Nanobody variants against a Solobacterium HAD hydrolase

The starting design was a nanobody (VHH) that sat against a strand and a helix near the C-terminal end of its target, a TIGR02254-family HAD hydrolase from Solobacterium. All structures and binding outcomes described here were computed, and none was measured. Residues are numbered sequentially along each chain, not by an antibody scheme.

Target sequence, possibly one domain of the protein: MIKTILWDIDGTILDFHSSAENSLKNTFKKFGYGEITDELLHMYEGINDVYWRKLEKGEITKEKLLVERFVEFFRKIGIENARAKEFNQAYLNGLLDTIVFMPEAYETVKKLHLKYKQYIVTNGVKQLQHKKISKAKIEEFFDDIFISDEIGYEKPQIEFFNHVFDRIEPQNRDEVIIIGDSLTSDIAGGIRAGIHTCWYHPSNEENHSDIKPECTVTSHLAFQELLKQL

Starting design: QLQLVESGGGLVQAGGSMRLSCAASGTGTILTMGWHRQAPGKQRELVARIRGTGTEYDDSVKGRFTISRDNTKNTVYLQMNSLKVEDTAVYYCAAVNEVRPRGRIYLDEYWGQGTQVTVSS

Predicted structure:
Amino acid sequence: MIKTILWDIDGTILDFHSSAENSLKNTFKKFGYGEITDELLHMYEGINDVYWRKLEKGEITKEKLLVERFVEFFRKIGIENARAKEFNQAYLNGLLDTIVFMPEAYETVKKLHLKYKQYIVTNGVKQLQHKKISKAKIEEFFDDIFISDEIGYEKPQIEFFNHVFDRIEPQNRDEVIIIGDSLTSDIAGGIRAGIHTCWYHPSNEENHSDIKPECTVTSHLAFQELLKQL
Amino acid sequence: QLQLVESGGGLVQAGGSMRLSCAASGTGTILTMGWHRQAPGKQRELVARIRGTGTEYDDSVKGRFTISRDNTKNTVYLQMNSLKVEDTAVYYCAAVNEVRPRGRIYLDEYWGQGTQVTVSS
Repeated sequence: MIKTILWDIDGTILDFHSSAENSLKNTFKKFGYGEITDELLHMYEGINDVYWRKLEKGEITKEKLLVERFVEFFRKIGIENARAKEFNQAYLNGLLDTIVFMPEAYETVKKLHLKYKQYIVTNGVKQLQHKKISKAKIEEFFDDIFISDEIGYEKPQIEFFNHVFDRIEPQNRDEVIIIGDSLTSDIAGGIRAGIHTCWYHPSNEENHSDIKPECTVTSHLAFQELLKQL
Repeated sequence: QLQLVESGGGLVQAGGSMRLSCAASGTGTILTMGWHRQAPGKQRELVARIRGTGTEYDDSVKGRFTISRDNTKNTVYLQMNSLKVEDTAVYYCAAVNEVRPRGRIYLDEYWGQGTQVTVSS
């Protein structure tokens, strides 16, 4: 019987894609780098994904990741003398301008708080994630918040989950489920940690990886129904 | 895959009644069926949901709307009585469906195309 839910935040509770697109566009304008087209947005997202996967594997520090993704992006699009470090700082701040919930996410975390212990587990930046959670007004629905930047390890690394379990001390890992949108972070991490896994997949994209989640849901309502089955 | 087809919408005078239907076809086990609505410029909101014999209603429709289900036809109905102008919206049928290929659990939420309900004063 599930008693504890580990929640990813970006892409699962909060609409990160909308926040990221808006911040990138506005920061480009602020720095005089022109307009972000859909093609440039897609190129950036590809570069960003590669860097976050390197972080997941322990091949890069978060500090380097946050700046180097923009160094690479600006090099590919031909922006000379780009201020990648300053750009990243403005970009991160701009992510706070658009805080939008995934469909039914707020009501779901609020409702489940009454029955389950709930924790946030995120690979985000310390101050940014705390500000997002505060602006979203959801911290009261969670028993604790685990941010990789504070822990020194990233999902899917087992060390991240070991830190989490040392703090929450579940009686049995079979009572824990992780829900998240990232196969390489949330699901792979949950599999390594020996807990139940639920892939939140609202876009209904085909799974092209070898990572096999135990459960898949396309909505928060479906997740609520899943919990009644477990 | 599951398909949901709504019917029964249209124009009605305030104080009137209307019955919506939603037929589900496809594979899997339907765990819930229900109705949501979206008025212009507003977020989609739950109206009524049925799971087994249990029902759930939004406070704004309680006592006026009745949800029922015919399991032999995989069809859900929404009887709407004492309609108000503020009930004007597109009404969407929704279902949560379960499949278990090779023991993996997939719960998908399916939506119909929606049917317009317009309540005139």

The binder's CDR3 ran alongside the target strand, with I105 and L107 making backbone hydrogen bonds to target E214, T216 and T218. Binder T32, R49, V96 and L107 rested on the helix, among target L221, A222, E225 and L226, and binder R51 formed a salt bridge with target E225. All mutations were in the binder. Each variant was compared with the reference, meaning the best design up to that point.

1. D108T replaced a CDR3 aspartate that only grazed target T218. Predicted binding was much stronger, and the variant became the reference. The threonine packed against T218, which suggests that a compact, uncharged side chain with a methyl group suited this spot better than a carboxylate that prefers to stay in water.

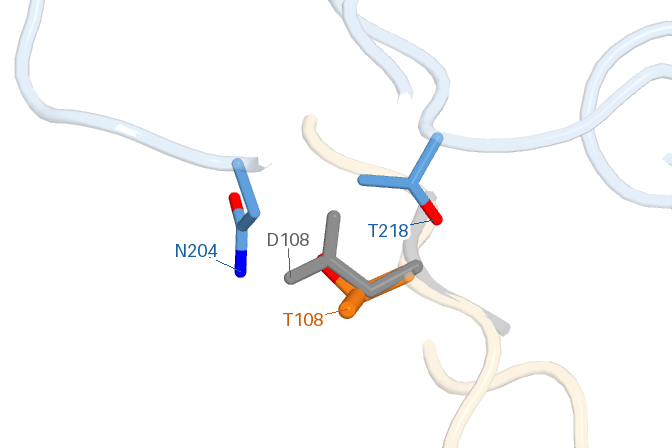
D108T is shown beside target N204 and T218, with the old side chain gray, the new one orange and target residues blue. Each close-up shows one of several predicted models, with close polar atoms joined by dashes; the text counts only contacts that most of the models share.

2. R104Q changed a CDR3 arginine that lay against target K212. Predicted binding was essentially unchanged, so the reference was kept. The glutamine only brushed target K212, P213 and E214, and binder I105 lost its contact with target L226. The arginine's packing apparently contributed little.

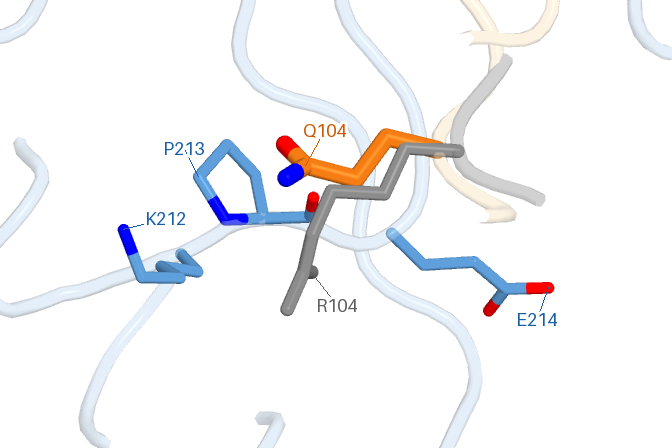
R104Q is shown with target K212, P213 and E214.

3. E109S shortened a CDR3 residue that hydrogen-bonded to target T218 through its backbone, and both hydrogen-bonded to and rested on target S219. The variant was an equally good predicted binder and was not carried forward. Serine gave up the packing but kept both hydrogen bonds, which may have been enough. Elsewhere, binder E56 gained a salt bridge with target K111.

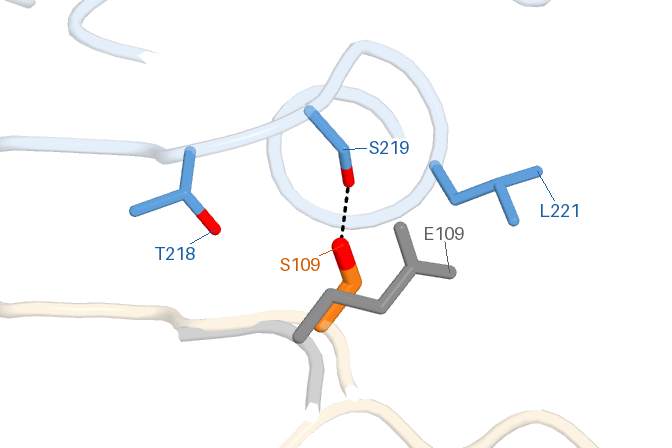
E109S is shown with target T218, S219 and L221.

4. L107H and T108S changed neighboring CDR3 residues. L107 had paired with the target strand while touching A222, E225 and L226 on the target helix, and T108 had packed against target T218. Together they were predicted to destabilize the complex greatly, and both were dropped. The binder could not be placed reliably. A polar ring in a largely nonpolar site and the loss of threonine's methyl group are both plausible causes, but their effects could not be separated.

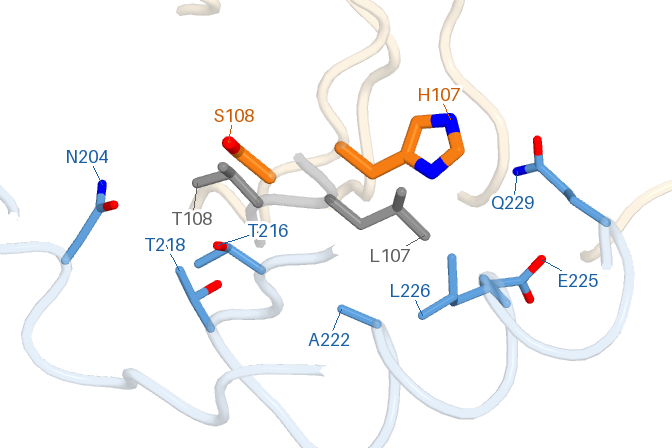
L107H and T108S are laid onto the reference pose, near target T216, T218, A222, E225 and L226.

5. L107I moved the branch point of the side chain that sat against target A222, E225 and L226. This gave a better predicted binder and a new reference. Isoleucine kept those contacts and the backbone bonds to target T216 and T218, while binder L31 gained a contact with target E225. Beta-branched residues favor strand conformations, so isoleucine may have steadied the pairing while preserving the hydrophobic fit.

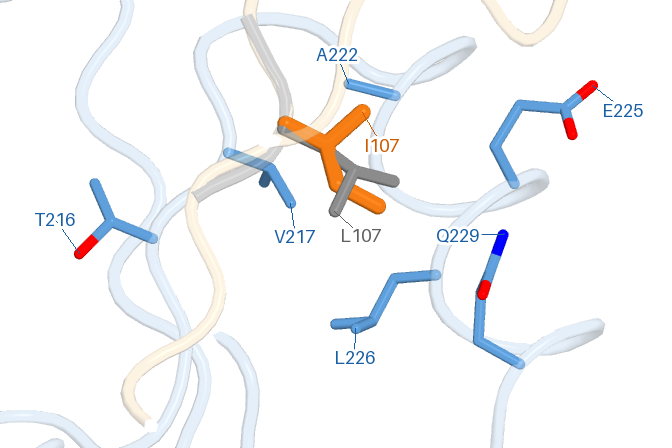
L107I is shown with target T216, V217, A222, E225 and L226.

6. L31Y put an aromatic ring at a CDR1 position that touched target E225. Predicted binding was weaker, and the leucine stayed. Tyrosine packed against target E225 and Q229 and hydrogen-bonded to Q229, and binder T32 gained a hydrogen bond to E225. However, binder E98 and R100 both lost their hydrogen bonds to Q229, so the new contacts probably displaced more useful ones.

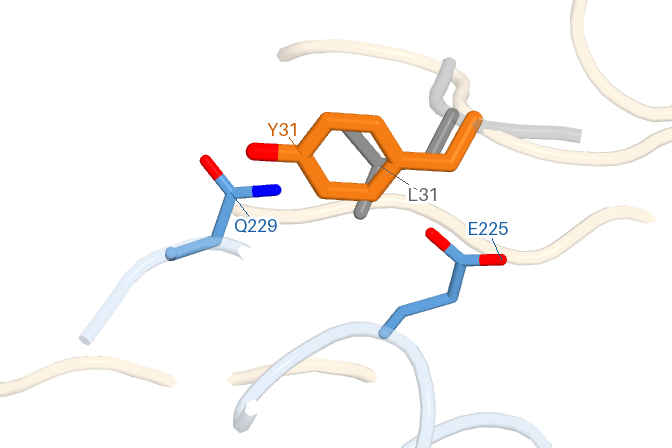
L31Y is shown with target E225 and Q229.

7. I107R introduced a long, charged side chain where isoleucine met target A222, E225 and L226. The variant was a far poorer predicted binder and was set aside. No dependable binding pose emerged. Although target E225 offered an opposite charge, the likely cost of burying arginine beside alanine and leucine appears to have outweighed any attraction.

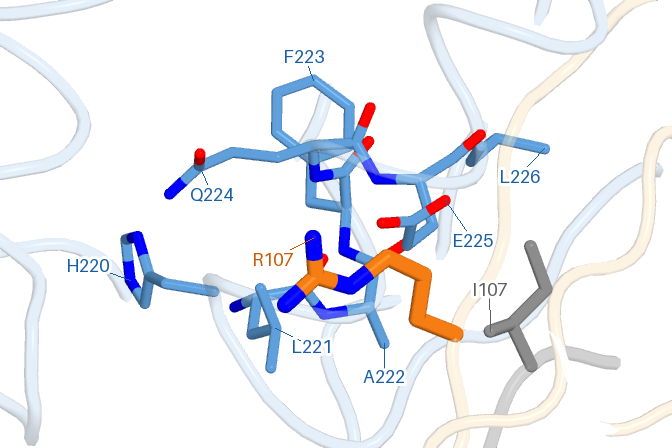
I107R is laid onto the reference pose, beside target residues H220 through L226.

8. I107Y placed a ring at the same position, where isoleucine linked the target's strand and helix. Predicted binding was much weaker, and the reference stood. The binder adopted a different pose, with Y107 touching target E150 and H163 and hydrogen-bonding to the latter. Tyrosine was probably too bulky or too polar for the original site.

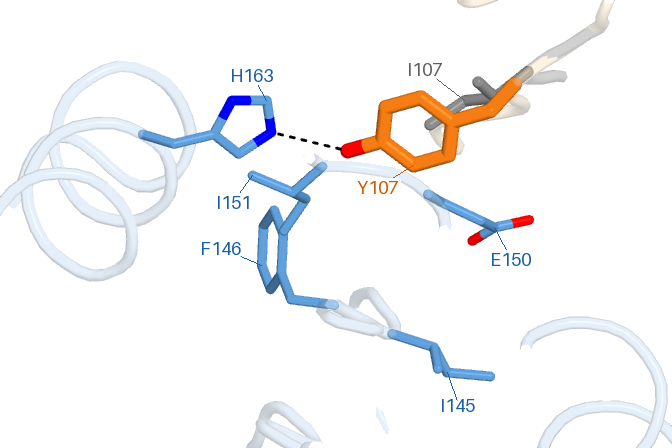
I107Y is shown near target F146, E150 and H163, with the reference binder laid onto the variant's pose.

9. V96D put a carboxylate on a CDR3 residue that rested on target L221 and A222. It was predicted to destabilize the complex severely and was not kept. Aspartate still touched A222 but no longer packed against L221. Binder R51 also lost its packing against target E225, and binder E109 its hydrogen bond to target S219. A negative charge was probably costly on this nonpolar patch, especially with the acidic E225 nearby.

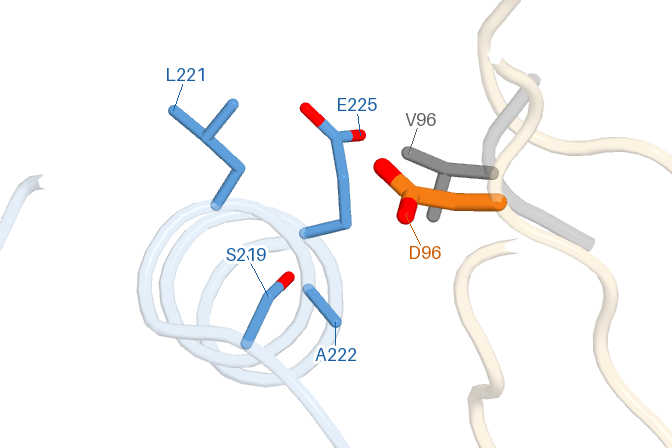
V96D is shown with target S219, L221, A222 and E225.

10. R104P removed the CDR3 arginine, which in this reference touched target K212 and hydrogen-bonded to the backbone of K212 and P213. The result was a poorer predicted binder, so arginine was retained. Proline made only glancing contact with target P213 and E214. Since glutamine had been tolerated, the likelier cause was proline's constrained backbone, directly before the segment that paired with the target strand.

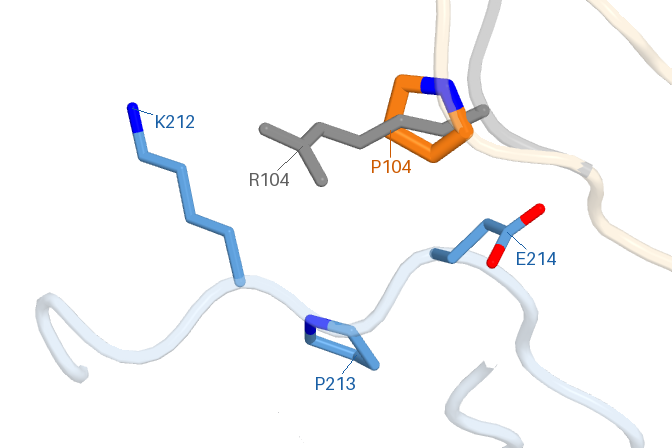
R104P is shown with target K212, P213 and E214.

11. I105H and E109M altered both ends of that CDR3 segment. I105 had made backbone bonds to target E214 and T216 and touched C215 and L226, while E109 had contacted target T218 and S219. Predicted binding was far weaker, and neither mutation was kept. The variant had no trustworthy pose. The earlier tolerance of serine at 109 casts suspicion on losing the hydrophobic I105, but neither mutation was tested alone.

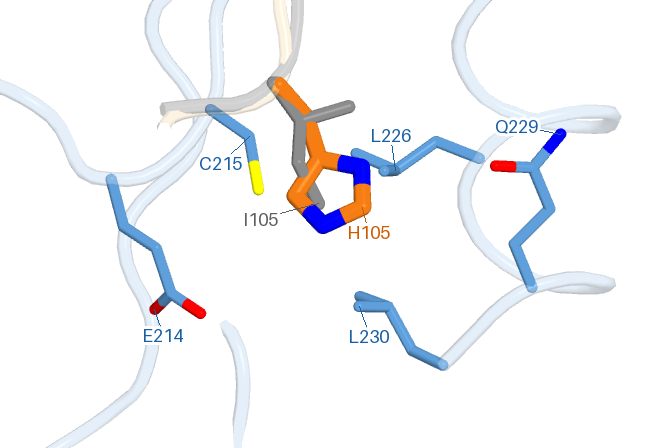
I105H is shown with target E214, C215, L226, Q229 and L230.

12. T108Y enlarged the CDR3 side chain that lay against target T218. This made a much poorer predicted binder, and threonine remained. Tyrosine still packed against T218, while binder V96 gained a contact with target E225 and binder E98 lost its hydrogen bond to target Q229. These small shifts do not explain so large an effect, though the position may need a compact residue.

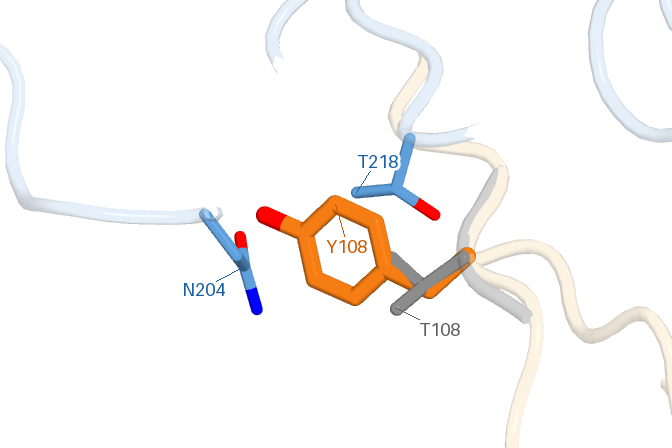
T108Y is shown with target N204 and T218.

13. R104L and Y106F made two CDR3 residues less polar. R104 had engaged target K212 and P213, and Y106 had rested on target T216. Predicted binding stayed about level, leaving the reference in place. Leucine traded the arginine's contacts for packing against target E214, and phenylalanine stayed on T216. Unless the changes offset each other, neither the arginine's hydrogen bonds nor the tyrosine's hydroxyl mattered much.

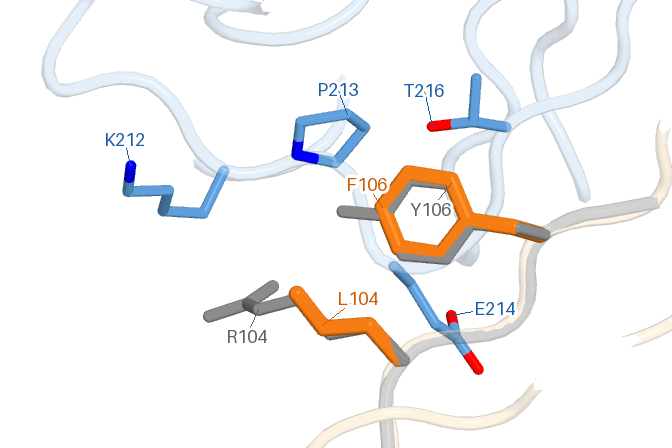
R104L and Y106F are shown with target K212, P213, E214 and T216.

14. T32I and G54D changed a CDR1 threonine that scarcely reached target L221 and E225, and a CDR2 glycine with no consistent target contact. The pair was predicted to stabilize the complex, and the variant became the reference. Isoleucine packed against both L221 and E225, whereas D54 made no lasting contact. Better hydrophobic coverage of the helix is the likelier explanation, although an indirect contribution from G54D cannot be excluded.

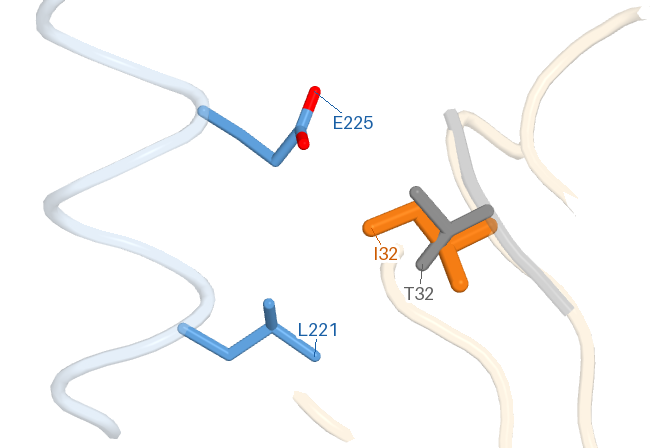
T32I is shown with target L221 and E225.

15. R51Q and E109H replaced two charged residues. R51, in CDR2, had packed against target E225 and K228, forming a salt bridge with the first while close to the positive charge of the second. E109 had contacted target T218 and S219. Predicted binding was weaker, and the pair was dropped. Glutamine hydrogen-bonded to E225 and K228, while histidine kept the backbone bond to T218 and hydrogen-bonded to S219. Losing the salt bridge may have cost more than relieving the repulsion gained, but the histidine could also have contributed.

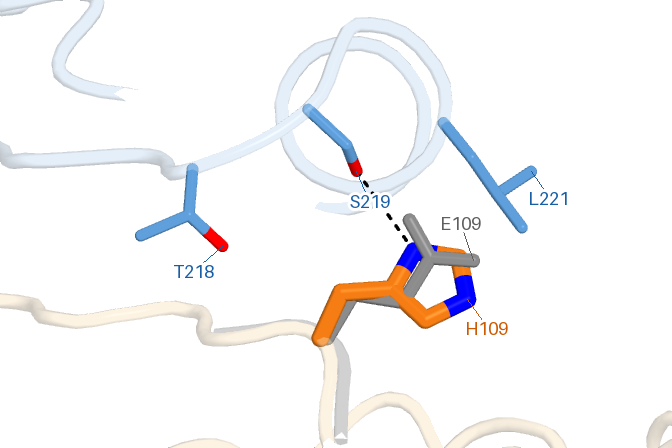
E109H is shown with target T218, S219 and L221.

The best design overall was variant 14, which carried T32I, G54D, L107I and D108T. Its predicted binding was much stronger than that of the starting design, and its interface was modelled with confidence.

Final design: QLQLVESGGGLVQAGGSMRLSCAASGTGTILIMGWHRQAPGKQRELVARIRGTDTEYDDSVKGRFTISRDNTKNTVYLQMNSLKVEDTAVYYCAAVNEVRPRGRIYITEYWGQGTQVTVSS

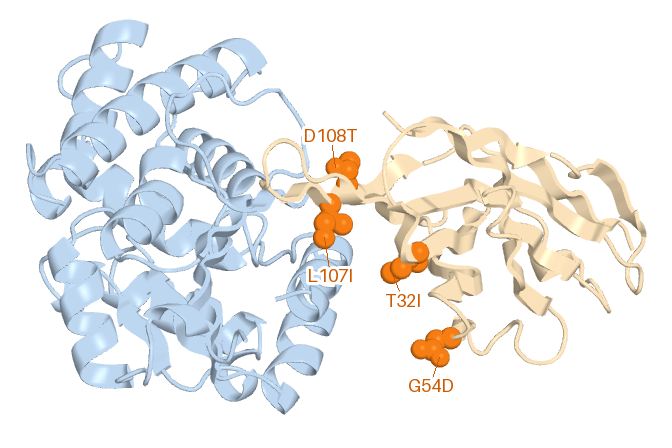
The final complex is shown with the target pale blue, the binder pale orange and the side chains that differ from the start as orange spheres.

The predictions favored a binder whose CDR3 paired with the target strand through positions 105 and 107 while laying aliphatic side chains against the adjacent helix. Isoleucine was the best residue tried at binder position 107, and the compact, neutral threonine the best at 108. Binder V96, and probably I32 and I105, supplied useful nonpolar contact around target L221 and L226. Around this core, the favored design kept the salt bridge from binder R51 to target E225 and the hydrogen bonds from binder E98 and R100 to target Q229. Binder positions 104, 106 and 109 allowed some substitution. The predictions disfavored aspartate at 96 or 108, arginine at 107, proline at 104, and the bulky tyrosine at 31, 107 or 108.